The target is a heme-degrading monooxygenase from Paenibacillaceae.

Target sequence: MIIVTNTIQVKLGYGGFIRERFKTPKNVHTFPGFVRMELLQTESLEDHEEYQVCTTWDNKKAFDAWVQSDSFSHAHAERKEGDNSEMVIANKITLHEVIVSHLPAVSLESN

Starting minibinder sequence: SEEEDLEFELIIFAAKIIVKSEPNYDKESVEFARRLLRMAEEGGYEDKETRKEVRKEVREYRKEKGPSSEFFIFFAFMAMIFGQ

This is the structural model for those sequences.
Amino acid sequence: MIIVTNTIQVKLGYGGFIRERFKTPKNVHTFPGFVRMELLQTESLEDHEEYQVCTTWDNKKAFDAWVQSDSFSHAHAERKEGDNSEMVIANKITLHEVIVSHLPAVSLESN
Amino acid sequence: SEEEDLEFELIIFAAKIIVKSEPNYDKESVEFARRLLRMAEEGGYEDKETRKEVRKEVREYRKEKGPSSEFFIFFAFMAMIFGQ
């Protein structure tokens, strides 16, 4: 199981386009081996906003298949004339292998 | 076509963000992004032949590098933001 995270820093007050775009799980959640996607906003920042798009996949092969897919062919209707790149300060992509995971004790509790 | 125009605009967006994020990407991906931006700037962002050449360059690079390229990993995330 792996977690691939896109950490995106945007100019203060300009994060709305990120929050709006992730209100619906358009297509990625339909791919084989997709486990979940979460949009996180980092707290206590003063000079910018920071969001993390965290995706969890069964394995690297499932993630690689998604990367190889041609998902942009469906983007016509949602394209904007503006240049959203000016609002983005920087991004960073990290990949982690889940080494240890613990689930809630509910299924392990002796009642 | 609208698909071809969108592909070009997403390529340029990705290239701009990768250059802005230079410390966070491998040198190969940053160099590729800078090359794409130079091609577009020199030939003109609205020039149809230039746009075609940029798209061709990306498609050829994708065949060579595939999902092991930080450029295309970011490109997939960007399609998630602007595509579907």

The structures and binding effects described here, however plausible, were computed rather than measured.

The first design made the substitution Gln84→Asn at the binder's C-terminus, where glutamine only grazed the target's Lys26, Asn27, Ser71, His74 and Ala75. It ranked level with the starting sequence, which remained the reference for comparison. Asparagine formed a backbone-to-backbone hydrogen bond with target His74. Such a bond needs no particular side chain, and at a chain end it probably added little.

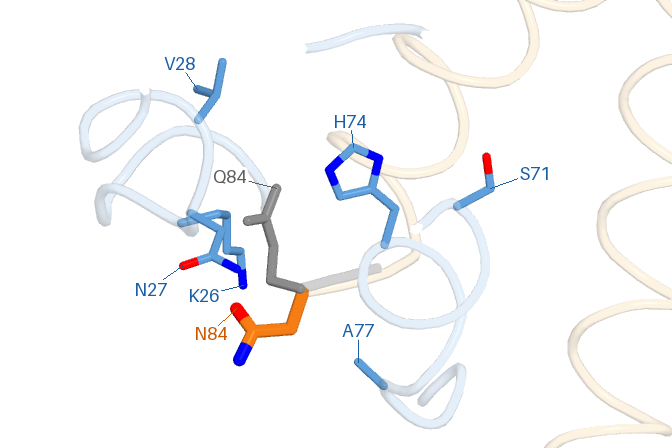
Binder Gln84→Asn, with the old side chain in gray, the new one in orange, and target residues including Lys26, Asn27, Ser71 and His74 in blue. Dashes in these pictures mark polar contacts in a single prediction; a bond that most other predictions lack is treated as absent in the text.

Leu6→Phe changed a residue of binder helix 1 that lay against the target's Ala75, His76 and Arg79. Predicted affinity was essentially unchanged, and leucine was kept. The ring rested on target Ala75 and Ala77, while binder Glu3, Leu10 and Phe77 lost some packing and binder Arg62 gained a hydrogen bond. The larger side chain seems to have traded contacts along this target loop without improving the fit.

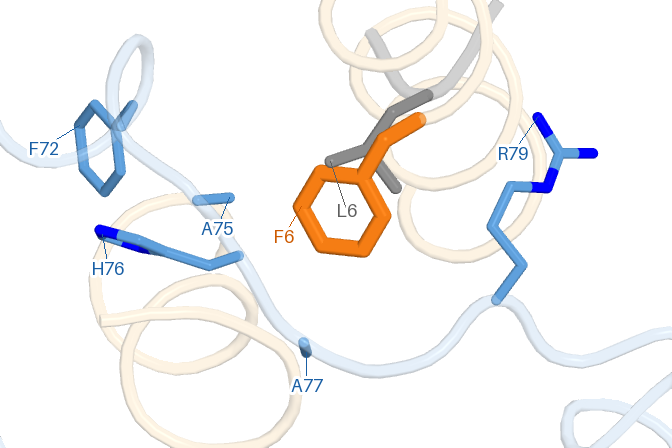
Binder Leu6→Phe beside target Ala75, His76, Ala77 and Arg79.

Glu7→Gln removed the charge from a binder residue that leaned on target Phe72. The predicted effect was neutral, so the reference stood. Glutamine hydrogen-bonded to the backbone of target Phe72 and Ser73 and touched His76, but binder Pro67 drew away from target Asp64 and Val67. Gains and losses may have cancelled, and hydrogen bonds often bring little when they merely replace bonds to water.

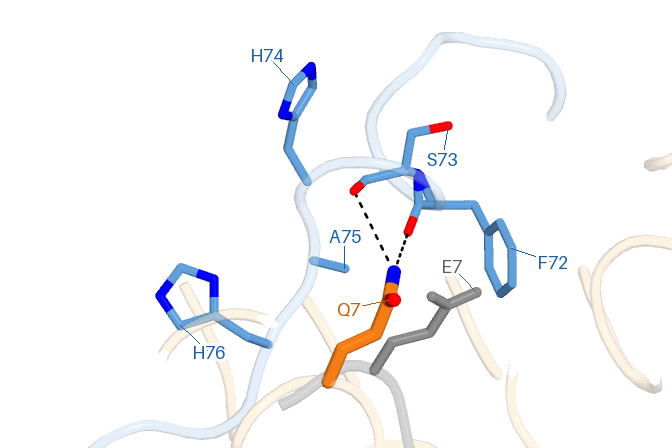
Binder Glu7→Gln with the target segment from Phe72 to His76.

The next design combined Asn24→Trp and Gly83→Asn. Binder Asn24, at the end of helix 1, had hydrogen-bonded to the backbone of target Asn91 and rested on Lys92; Gly83, in the binder's tail, had only brushed target Lys26, Ala75 and Glu78. The pair scored far below the reference and was dropped. Tryptophan still met target Lys92 but lacked the backbone bond, and binder Ser21 also lost a hydrogen bond to target Asn91. The new asparagine made only glancing contact. Disturbed hydrogen bonding along the target strand is a plausible cause, although the loss of glycine's flexibility could also have mattered.

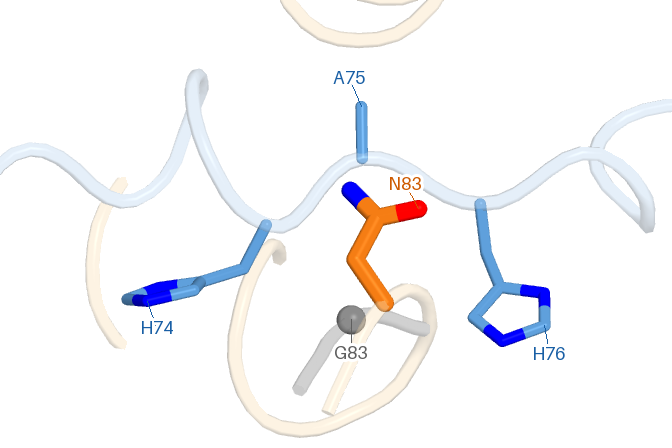
Binder Gly83→Asn near target His74, Ala75 and His76.

Phe13→Trp and Ala76→Phe were also made together. Phe13, in binder helix 1, had lain on target Asn84 and Ser85, and Ala76, in helix 4, on target Trp66 and Val67. The modelled interaction got weaker, and neither substitution was retained. Tryptophan kept the same polar partners, whereas the new phenylalanine touched target Val67 and Phe72 without reaching Trp66. Nearby, binder Ile73 parted from target Val67. A ring in a space suited to a methyl group may have nudged helix 4 out of position, but its effect cannot be separated from the tryptophan's.

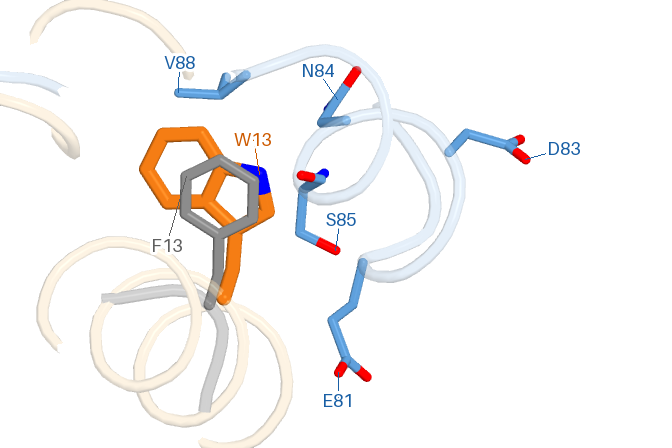
Binder Phe13→Trp with target Asp83, Asn84, Ser85 and Val88.

Leu6→Arg and Glu9→Gln altered two binder residues facing the same target loop. Leucine had touched the target's Ala75, His76 and Arg79, and glutamate had formed a salt bridge with that arginine. Predicted affinity decreased, leaving the reference in place. The new arginine touched only target His76, the glutamine lay against target Lys80, and the salt bridge was gone. Removing an acid and adding a base probably both suited this positively charged stretch poorly, though their shares are unknown.

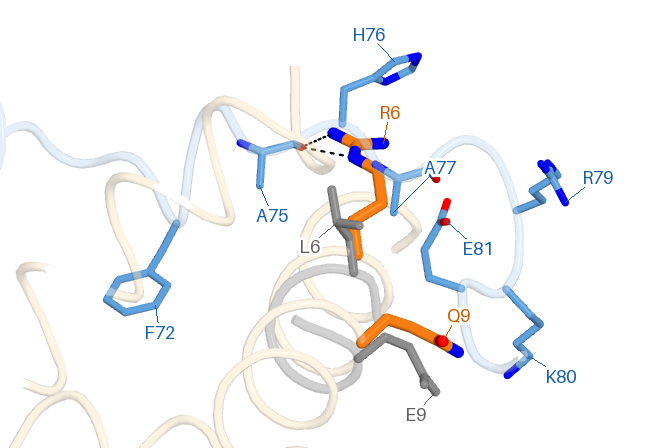
Binder Leu6→Arg and Glu9→Gln with target residues including His76, Arg79 and Lys80.

Ile17→Phe enlarged a side chain of binder helix 1 that sat against target Ser85, Val88 and Asn91. This design ranked lower and was set aside. The ring kept target Val88 and Asn91 but exchanged Ser85 for Ala90. A branched aliphatic group may fit this surface better than a flat ring, although the contacts alone do not explain the decline.

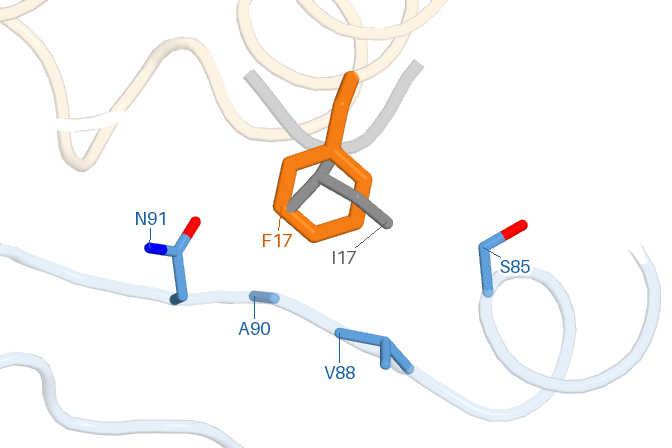
Binder Ile17→Phe among target Ser85, Val88, Ala90 and Asn91.

Glu7→Arg reversed the charge of the binder residue resting on target Phe72. The design scored on a par with the reference and was not adopted. Arginine hydrogen-bonded to the backbone of target Ser73 and Ala75 and touched His76, and binder Glu2 gained a salt bridge with target Arg79, while binder Leu10 and Pro67 lost packing. With acidic, neutral and basic residues ranking alike, charge at binder position 7 appeared unimportant.

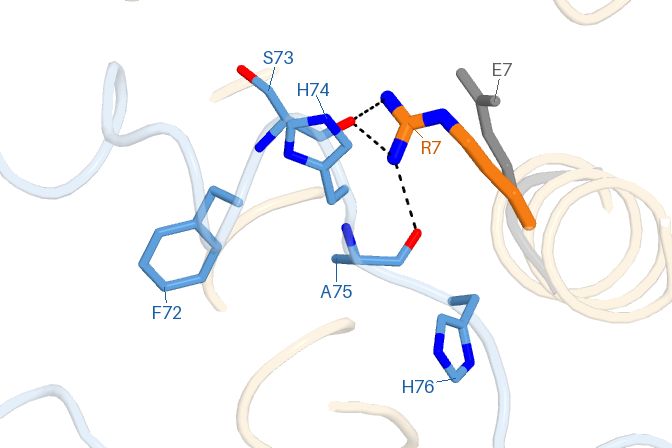
Binder Glu7→Arg alongside target Phe72, Ser73, Ala75 and His76.

Phe13→Asp put a small acid in place of the binder ring that lay on target Asn84 and Ser85. Predicted affinity increased, and this design became the reference. Aspartate stayed in contact with target Asn84 and now hydrogen-bonded to it, despite sitting near the like charge of target Asp83. This polar patch probably favors a hydrogen-bonding partner over an aromatic group that shields it from water, a reading consistent with the earlier design carrying tryptophan here.

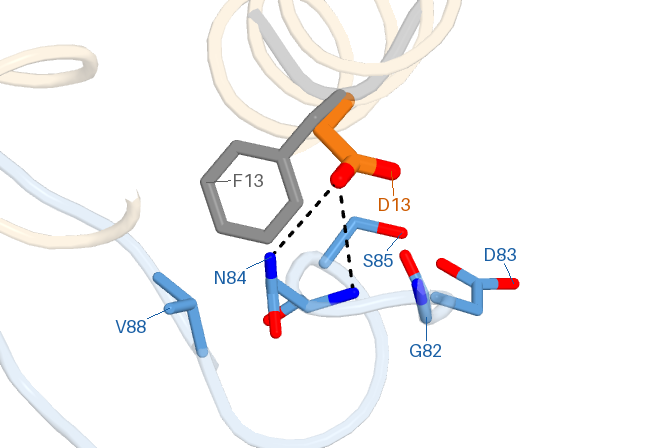
Binder Phe13→Asp near target Asp83, Asn84 and Ser85.

On that background, Phe74→Asn was paired with Gln84→Asn. Phe74, in binder helix 4, had covered target Asn91 and Ile93; binder Gln84 now touched target His76 and Ala77, with a backbone hydrogen bond to the histidine. The modelled interaction got stronger, and both substitutions entered the reference. Binder Asn74 hydrogen-bonded to target Asn91 while preserving contact with Ile93, and the terminal asparagine simply rested on target His76. Binder Ser68 also gained a hydrogen bond to target Lys60, and binder Phe82 reached target Met87. Pairing an amide with target Asn91 is an attractive explanation, since Gln84→Asn alone had been neutral, but that comparison was made on a different background.

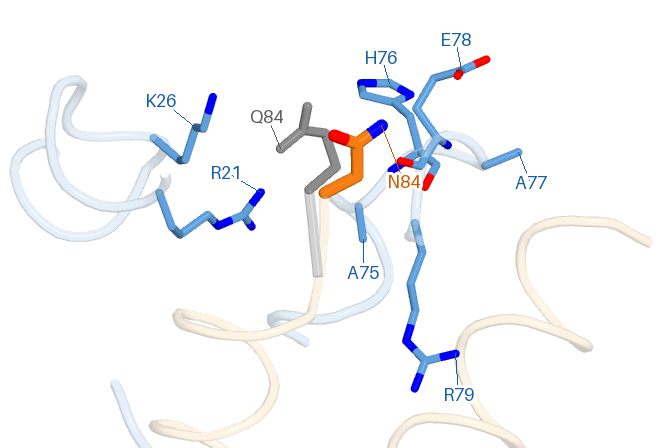
Binder Gln84→Asn with target residues including Ala75, His76 and Ala77.

Asn74→Tyr and Phe77→Trp came next, both in binder helix 4. Asn74 had bonded to target Asn91 and touched Ile93, while Phe77 had nestled among target Val4, Asn6, Val53, Thr55, Phe63, Trp66 and Ile93. The predicted effect was strongly negative, and the pair was discarded. Tyrosine touched the same partners as asparagine without the hydrogen bond. Tryptophan picked up target Thr5 but lost Phe63 and Ile93, and binder Asp13 shifted from target Asn84 to Ser85. The indole may have been too large for the pocket, the lost bond may have been costly, or both.

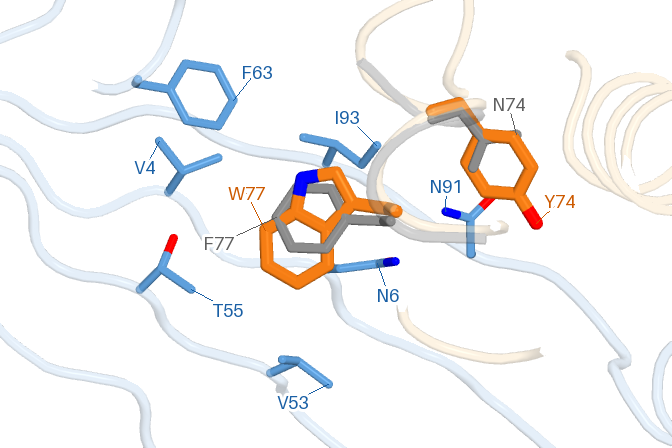
Binder Asn74→Tyr and Phe77→Trp with target Val4, Asn6, Val53, Thr55, Phe63, Asn91 and Ile93.

Glu60→Lys reversed a charge in binder helix 3, at a position with no persistent contact with the target. The ranking hardly moved, and glutamate stayed. Lysine likewise found no lasting partner, presumably because the site lay too far from the interface.

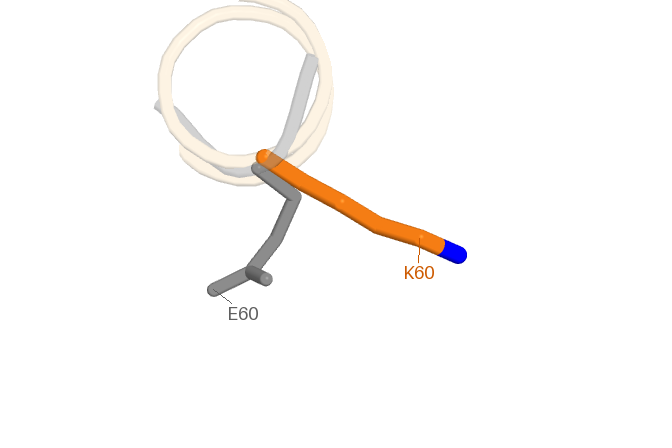
Binder Glu60→Lys, with no target residue near enough to be shown.

Leu6→Ala trimmed a binder side chain that, in the current reference, touched target Ala75 and Arg79. Predicted affinity held about steady, and the reference was unchanged. Alanine only skimmed target Arg79. Together with the neutral result for phenylalanine, this suggested that packing at binder position 6 contributed little.

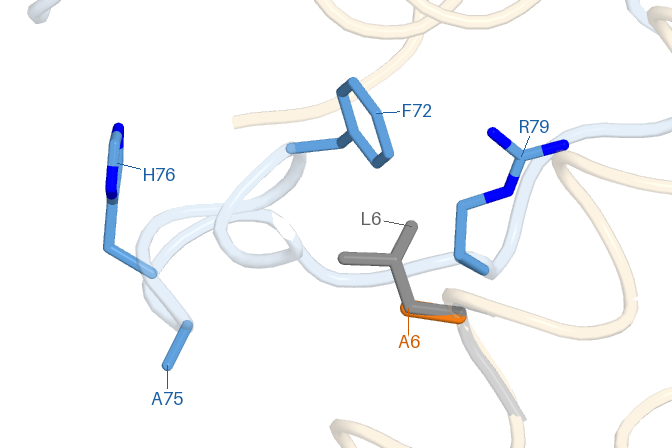
Binder Leu6→Ala near target Phe72, Ala75, His76 and Arg79.

Another design joined Asn74→Arg to Met80→Phe. Binder Asn74 had engaged target Asn91 and Ile93; binder Met80 had fitted among target Phe22, Val28, Met37 and Trp66, with its backbone hydrogen-bonded to Arg21. The design ranked far lower and was not carried forward. Arginine retained target Ile93 but lost the bond to Asn91, whereas phenylalanine kept all of methionine's partners. Hydrogen bonds from binder Asp13 to target Asn84 and from binder Arg62 to the target Val67 backbone also disappeared. Replacing Asn74 had again coincided with a large decline, yet crowding by a rigid ring at position 80 could equally have contributed.

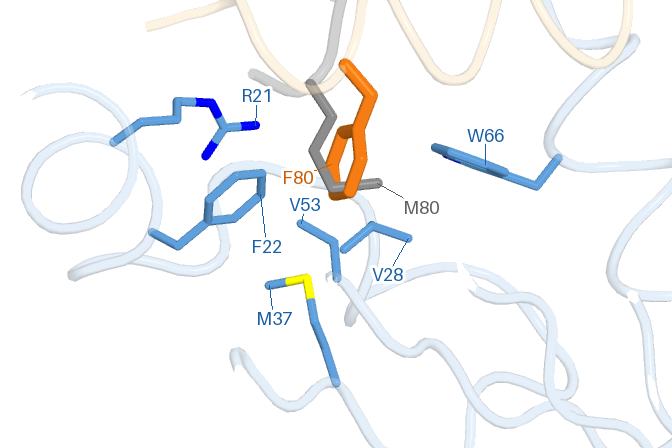
Binder Met80→Phe among target Arg21, Phe22, Val28, Met37 and Trp66.

Phe75→Val shrank a residue of binder helix 4 that lay against target Phe72. The modelled interaction was about as strong as before, and phenylalanine was kept. Valine made no sustained contact, and binder Phe77 and Met80 lost touch with target Trp66 and Val28, respectively. The contact with target Phe72 thus appeared dispensable; why the other losses cost so little is unclear.

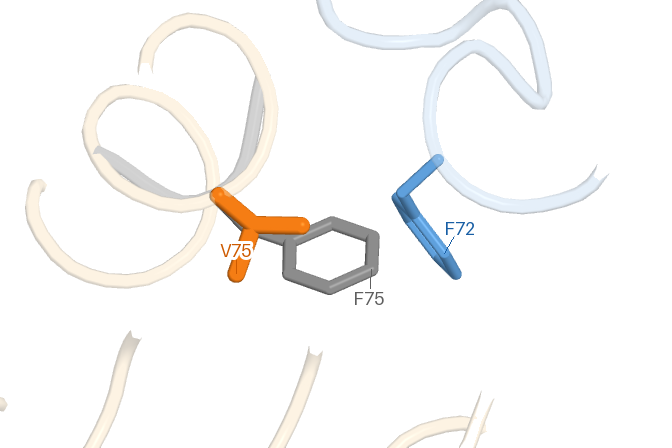
Binder Phe75→Val beside target Phe72.

Asp13→Glu was combined with Met80→Leu. In the reference, binder Asp13 hydrogen-bonded to target Asn84 and by now also formed a salt bridge with Arg79, while binder Met80 occupied the pocket of target Phe22, Val28, Met37 and Trp66. The design scored about level with the reference and did not replace it. Glutamate preserved both polar interactions, adding a bond to the backbone of target Asn84 and contact with Ser85. Leucine met the same residues as methionine. Both sites seemed to tolerate conservative changes, although opposing effects could have cancelled.

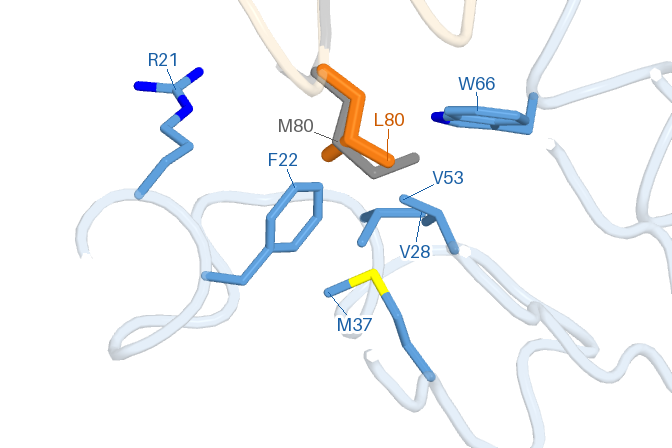
Binder Met80→Leu among target Arg21, Phe22, Val28, Met37 and Trp66.

The best design overall carried Phe13→Asp, Phe74→Asn and Gln84→Asn. It ranked far above the starting sequence, and its interface was predicted with confidence.

Final minibinder sequence: SEEEDLEFELIIDAAKIIVKSEPNYDKESVEFARRLLRMAEEGGYEDKETRKEVRKEVREYRKEKGPSSEFFINFAFMAMIFGN

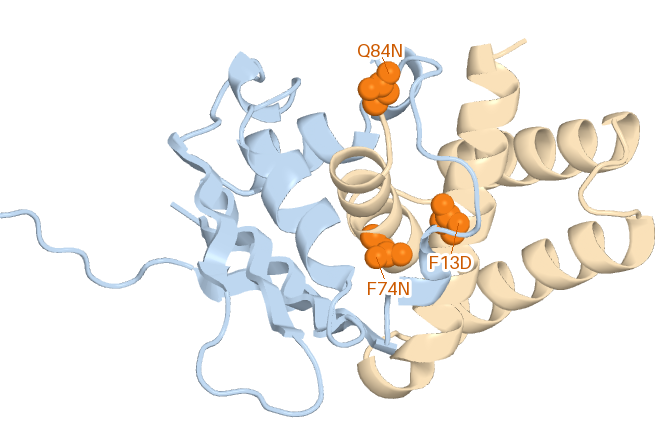
The whole final complex, with the target in pale blue, the binder in pale orange, and binder Asp13, Asn74 and Asn84 as orange spheres.

Taken together, the predictions favored a binder with a closely fitted hydrophobic core and polar partners around it. Helix 4 supplied the core: phenylalanine at 77 in the pocket lined by target Val4, Val53, Phe63, Trp66 and Ile93, methionine or possibly leucine at 80, and a small alanine at 76, supported by Ile73, Ile81 and Phe82. Where the target was polar, the predictions preferred polar side chains to rings, with an acid at binder position 13 facing target Asn84 and Arg79, and asparagine at 74 facing target Asn91. Binder Ser21, Asn24 and Tyr25 completed the hydrogen bonding around that target asparagine, and isoleucine was preferred to phenylalanine at binder position 17.

Binder positions 6, 7, 60, 75 and 84 tolerated the single substitutions tried. The predictions argued against making binder positions 6 and 9 more positive beside target Arg79 and Lys80, against replacing binder Asn24, Asn74 or Gly83 with larger residues, and against bulkier aromatics at 13, 76, 77 and 80. Because those changes came in pairs, the warnings apply more firmly to the combinations than to any one position.